The starting design, a 68-residue helical minibinder, lay with its first helix across a flagellar operon protein from Salimicrobium, while its third helix covered the target's last strand. The structures and binding effects described here, however plausible, were computed rather than measured.

Target sequence: MEPKIHRSYHPMPLDVNRERSKPKETDRSFQEVLGQQLTLSKHARQRLEERNIEIPSEQWNKIGEKLTEAKRKGVRDSLVLTKEAVLVVNTNSNTVVTAMDKQSANSRLFTNIDGTIIM

Starting design: QFLSGSERRREIVRYGIKFWDVIFKYLDEGLSEEEFEREFREKWREIGGDEREFRRIFRLFLDFLRNQ

Predicted starting complex, target first:
């Protein structure tokens, strides 16, 4: 009659290992690295580390200030150009989504950017 | 002719990346605006920029940097 065969899915393997409910320890550490509540995503941190790019905490603070202003003006996705790197930041989540060096940025097409900060 | 904010922003992104070294020399090393224009023009010519557009693009950048 009916294939109420829920057997096809197995609740046991679902979860426990994914614990996606709890990989926060690392994420929280990164989310708190920026004093202006600007969050550095895991991906962006990894990219900065791969290229040995260090952005001083004072510069992170200034970036956060500029992004607060951009958010008030309706900017949703901003490019931030610094001497060290190009960052892509989402102002709604205050998250640095990715980062790259000048060489990588020079070959990249940036779409859906509605604000730019050069500092 | 609709110059949308996104088109102006695309120009800032495009030339900001291409002129990275000149821009940060200006911002960090204290070039005068005249020195900045000279170096910007030199780079403009290197990349084959249209001389008829140079003044507009340079002014766009200078005004953008002043107003941040």
């Amino acid at each position: 009659m009916e294939p109420k065969i829920h057997r096809s899915y197995h609740p046991m393997p679902l979860d426990v290992n994914r614990e996606r409910s709890k990989p926060k320890e690392t994420d929280r550490s990164f989310q708190e690295v920026l004093g202006q509540q600007l969050t550095l995503s895991k991906h962006a941190r990894q990219r900065l580390e791969e290229r040995n790019i260090e952005i001083p905490s004072e510069q992170w603070n200034k970036i956060g200030e500029k992004l607060t202003e951009a958010k008030r003006k309706g900017v949703r996705d901003s490019l931030v150009l610094t001497k060290e790197a190009v960052l892509v930041v989402n102002t709604n989540s205050n998250t640095v989504v990715t980062a790259m060096d000048k060489q990588s940025a020079n070959s990249r097409l940036f779409t859906n950017i509605d604000g730019t900060i050069i500092m | 002719q609709f110059l949308s904010g996104s088109e102006r922003r695309r120009e800032i992104v495009r030339y900001g990346i291409k002129f990275w070294d000149v821009i940060f020399k200006y911002l960090d090393e204290g070039l005068s605006e005249e020195e900045f224009e000279r170096e910007f023009r030199e780079k403009w010519r290197e990349i084959g920029g249209d001389e008829r557009e140079f003044r507009r693009i340079f002014r766009l950048f200078l005004d953008f940097l002043r107003n941040q």

The first candidate put valine in place of Ile17, which rested on the target's Ala105, Asn106 and Phe110. Binding was predicted to be essentially unchanged, and the starting design remained the incumbent. Valine reached the same three residues, so a shorter branched side chain apparently sufficed.

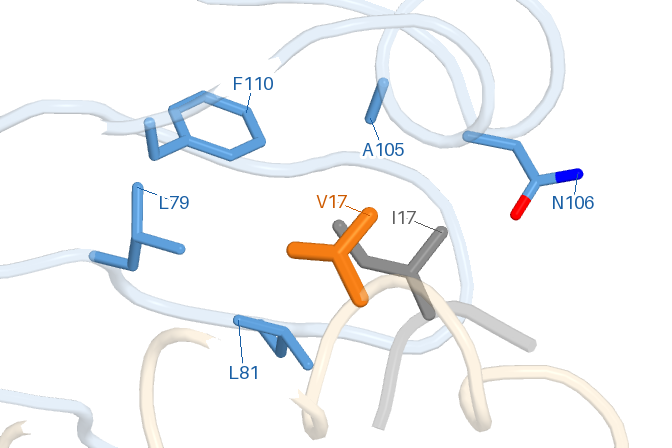
Valine in place of Ile17 near target Ala105, Asn106 and Phe110, with the old side chain gray, the new one orange and target residues blue. The close-ups each come from a single predicted structure, whose polar contacts are dashed; the text counts only contacts that most of the models share.

Asparagine in place of the same Ile17 came next. This swap was computed to be unfavorable, and the binder could not be placed reliably. A polar amide probably suited the largely nonpolar patch poorly.

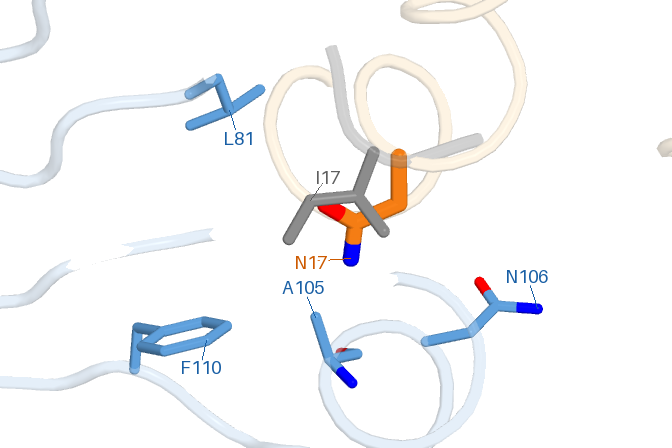
Asparagine in place of Ile17, overlaid on the earlier pose, near target Ala105, Asn106 and Phe110.

On the third helix, asparagine went in place of Phe64, whose ring lay against target Thr116 and Ile118. It was predicted to impair binding. Again no trustworthy arrangement emerged, perhaps because the strand had lost a broad hydrophobic cover.

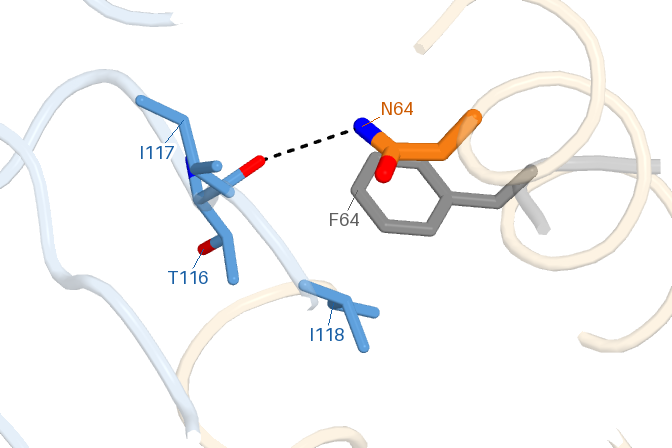
Asparagine in place of Phe64, beside target Thr116, Ile117 and Ile118.

Glutamine was then tried in place of Asp28, which formed a salt bridge with target Lys83. The computed effect was neutral, and the incumbent stayed. Glutamine still leaned on the lysine, suggesting that the charge pair was dispensable in this design.

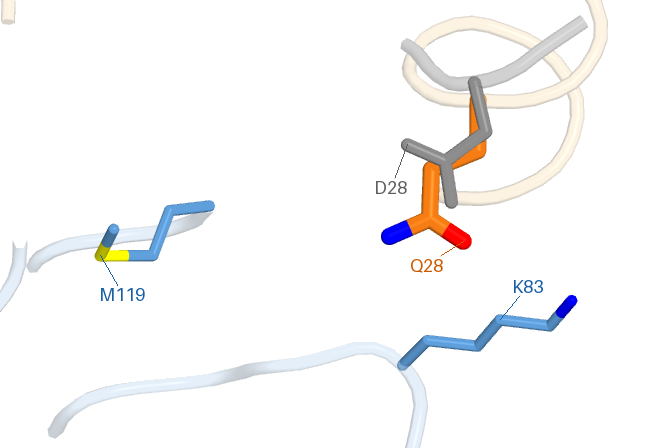
Glutamine in place of Asp28, with target Lys83 and Met119.

Valine in place of Ile23 shortened a residue that only grazed target Ile118. Predicted binding held steady, and the swap was not kept. Valine grazed the same residue, as befitted a peripheral position.

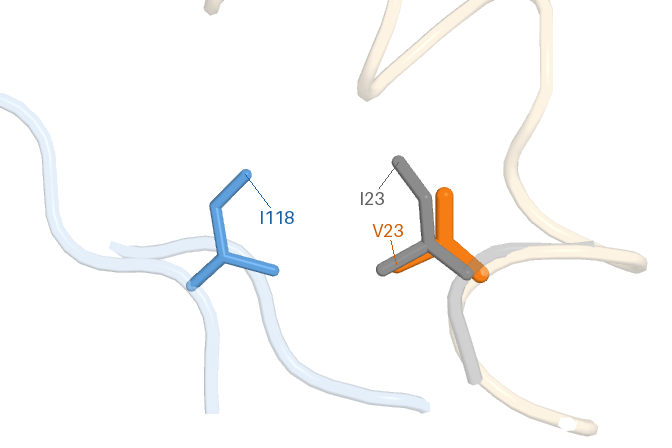
Valine in place of Ile23, near target Ile118.

The next candidate had glutamate in place of Trp20, which hydrogen-bonded to the target backbone at Thr82 and Lys83 and touched Lys83, Ala85, Val86, Asp101 and Lys102. The swap was predicted to impair binding and left the pose uncertain. Despite the nearby lysines, a partly buried carboxylate may have been too costly.

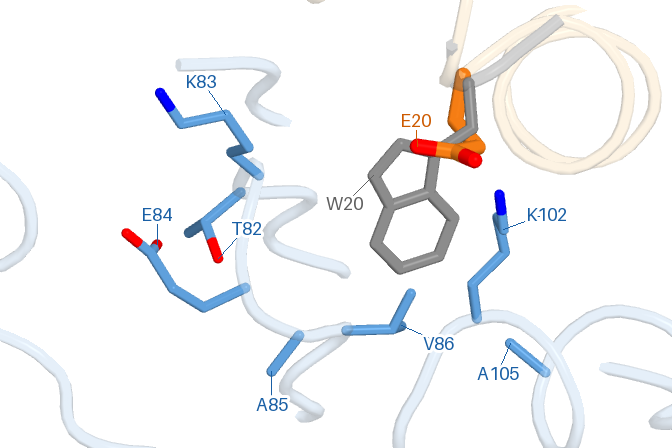
Glutamate in place of Trp20, overlaid on the earlier pose, near target Lys83, Val86 and Lys102.

Tryptophan in place of Asp28 revisited the partner of target Lys83. It was computed to make little difference and was set aside. The indole merely brushed target Met119, and losing the lysine contact carried no evident cost.

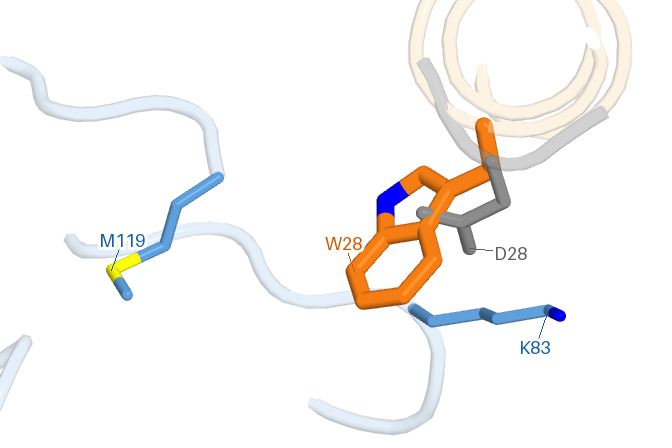
Tryptophan in place of Asp28, with target Lys83 and Met119.

Serine in place of Trp20 put a small hydroxyl where the indole had spanned target residues from Thr82 to Lys102. This was predicted to improve binding, and the candidate became the incumbent. Serine touched and hydrogen-bonded to Lys102, while the binder's Asp21 lost its salt bridge to that lysine. For all its contacts, tryptophan may have crowded the site, whereas serine offered a polar partner without bulk or glutamate's charge.

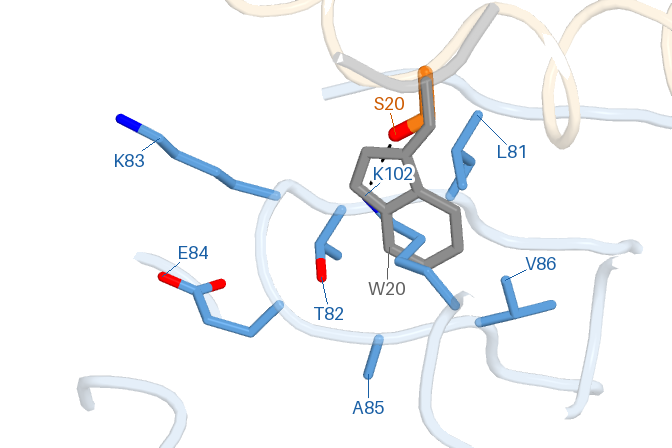
Serine in place of Trp20, near target Leu81, Lys83, Val86 and Lys102.

On that background, lysine went in place of Leu27, which had scarcely reached target Ile118. The swap was computed to be strongly favorable and was carried forward with Ser20. Lysine lay more fully against Ile118, presumably through its long aliphatic stem. That one contact hardly explained so large a gain.

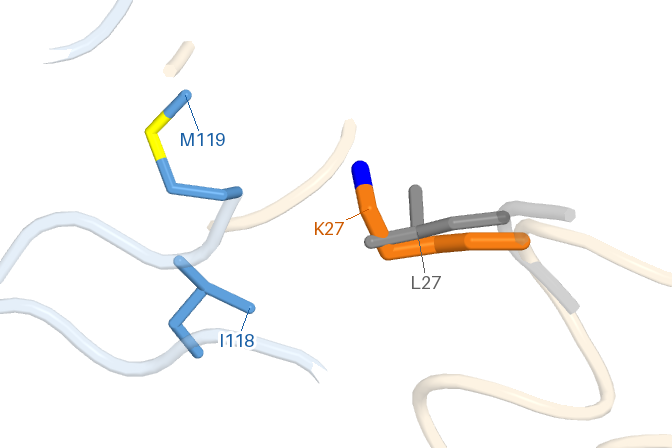
Lysine in place of Leu27, with target Ile118 and Met119.

Isoleucine in place of Phe61 altered another marginal neighbor of target Ile118. Binding was predicted to improve, so Ile61 joined Ser20 and Lys27 in the incumbent. The isoleucine had no persistent target contact, but the binder's Ile17 picked up target Val86, and its Val13 traded target Ile113 for Leu79. The benefit was probably indirect, through a reseating of the first helix.

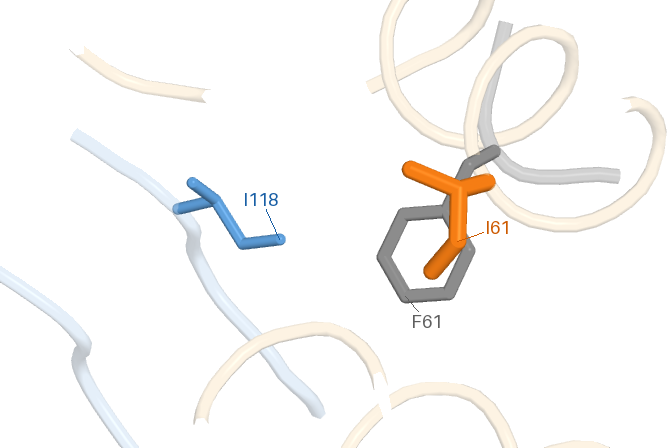
Isoleucine in place of Phe61, near target Ile118.

Leucine was tried in place of Ile17, which now touched target Val86, Ala105, Asn106 and Phe110. The computed effect was strongly unfavorable. Leucine kept only Ala105. Since valine had been tolerated earlier, the patch seemed to want a nonpolar side chain branched at the beta carbon.

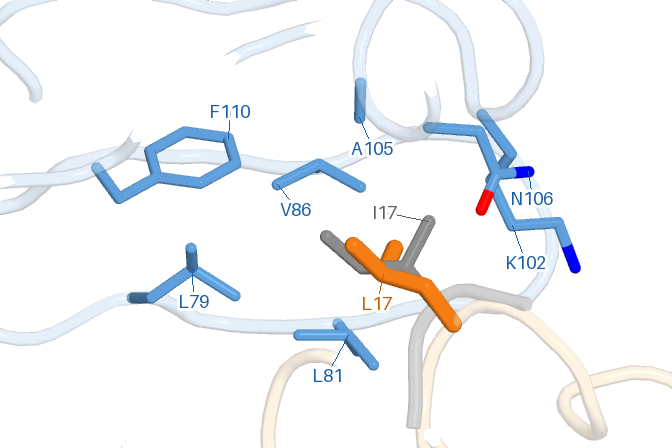
Leucine in place of Ile17, among target Val86, Ala105, Asn106 and Phe110.

Glutamine in place of Asp28, still paired with target Lys83, was then tested in the current incumbent. Here it was predicted to impair binding. The salt bridge vanished and glutamine made only glancing contact with the lysine. The intervening swaps may have left the interface more reliant on this charge pair.

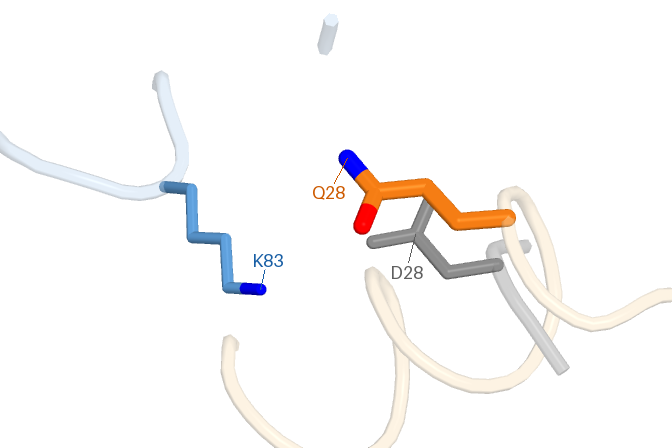
Glutamine in place of Asp28, beside target Lys83.

Tyrosine in place of Phe24 added a hydroxyl to a ring nestled among target Leu81, Thr82, Lys83, Ile118 and Met119. It was predicted to impair binding severely. Tyrosine hydrogen-bonded to the backbone of Leu81 and Met119 but lost Ile118, and the binder's Ile12 came away from target Thr116. The new bonds probably could not repay the disturbed packing and the burial of a polar group.

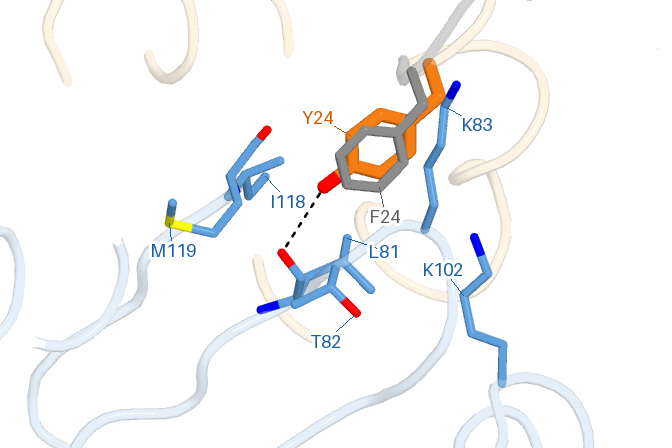
Tyrosine in place of Phe24, among target Leu81, Thr82, Lys83, Ile118 and Met119.

Glutamate in place of Leu65 changed a side chain resting on target Ile118. This was computed to be highly unfavorable. Glutamate hardly met Ile118, and the first helix lost its contacts with target Leu79 and Val86. A charged group was likely a poor substitute for hydrophobic packing.

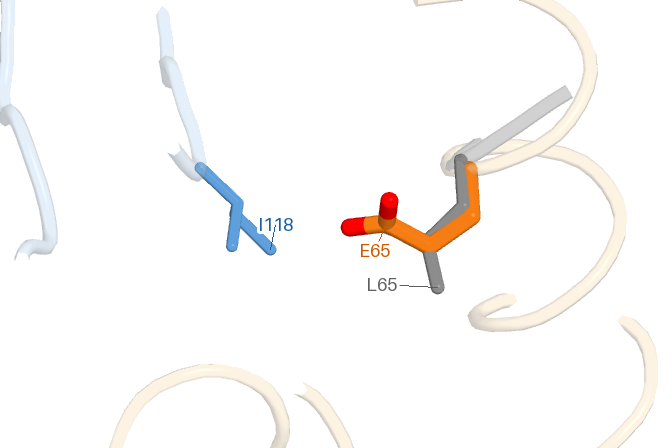
Glutamate in place of Leu65, beside target Ile118.

Glycine in place of Leu65 removed that side chain altogether. The swap was predicted to impair binding greatly. Glycine made no lasting target contact, and the binder's Gln68 stopped packing on Ile118, though it gained a hydrogen bond to the target's Thr116 backbone. Both substitutions thus pointed to the loss of leucine's nonpolar bulk, with glycine perhaps also loosening the helix.

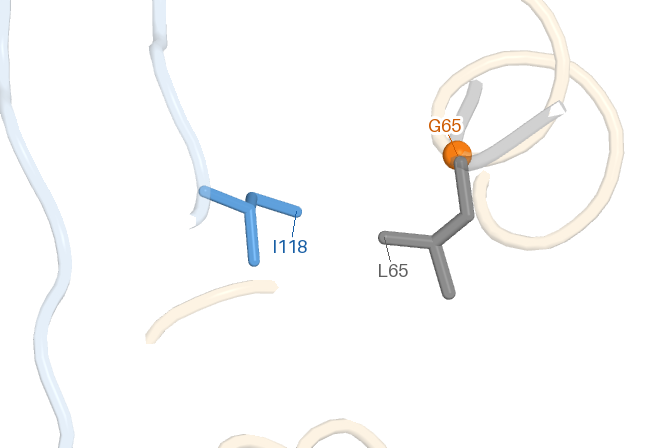
Glycine in place of Leu65, beside target Ile118.

Glutamate went in place of Gln68, which lay against target Ile118 and hydrogen-bonded to its backbone. The result was computed to be strongly unfavorable. Glutamate had no stable contact with the target, plausibly because a carboxylate cannot donate a hydrogen bond as an amide can.

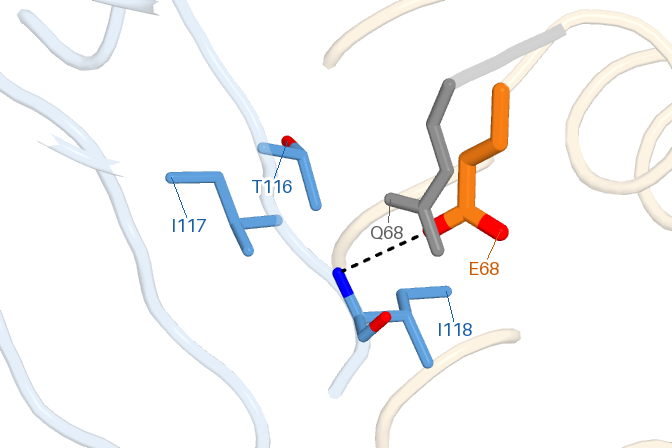
Glutamate in place of Gln68, near target Thr116, Ile117 and Ile118.

The best design overall therefore carried Ser20, Lys27 and Ile61. It was predicted to bind far better than the starting design, with a confidently modelled interface.

Final design: QFLSGSERRREIVRYGIKFSDVIFKYKDEGLSEEEFEREFREKWREIGGDEREFRRIFRLILDFLRNQ

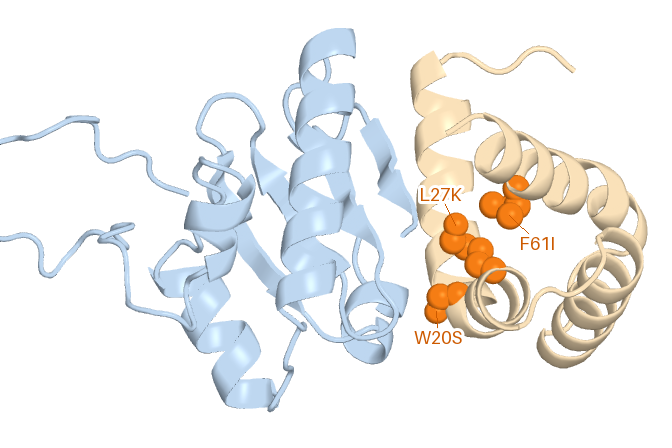
The final complex, with the target pale blue, the binder pale orange and the side chains that differ from the start as orange spheres.

The predictions favored a binder that covered two nonpolar areas of this target. The patch around target Val86, Ala105 and Phe110 preferred a beta-branched hydrophobe at binder position 17, rather than leucine or asparagine. The area around target Ile118 wanted phenylalanine at 24 and 64 and leucine at 65, and every polar or glycine replacement tried there was unfavorable.

Among the polar contacts, the predictions favored a small, uncharged serine at 20 facing target Lys102, an amide at 68 for the Ile118 backbone, and, in the improved design, aspartate at 28 opposite target Lys83. Lysine at 27 and isoleucine at 61 were also preferred, although neither was a steady contact in the final model. Glutamate was best avoided at 20, 65 and 68, and extra hydrogen bonds were no bargain when they came at the expense of close packing.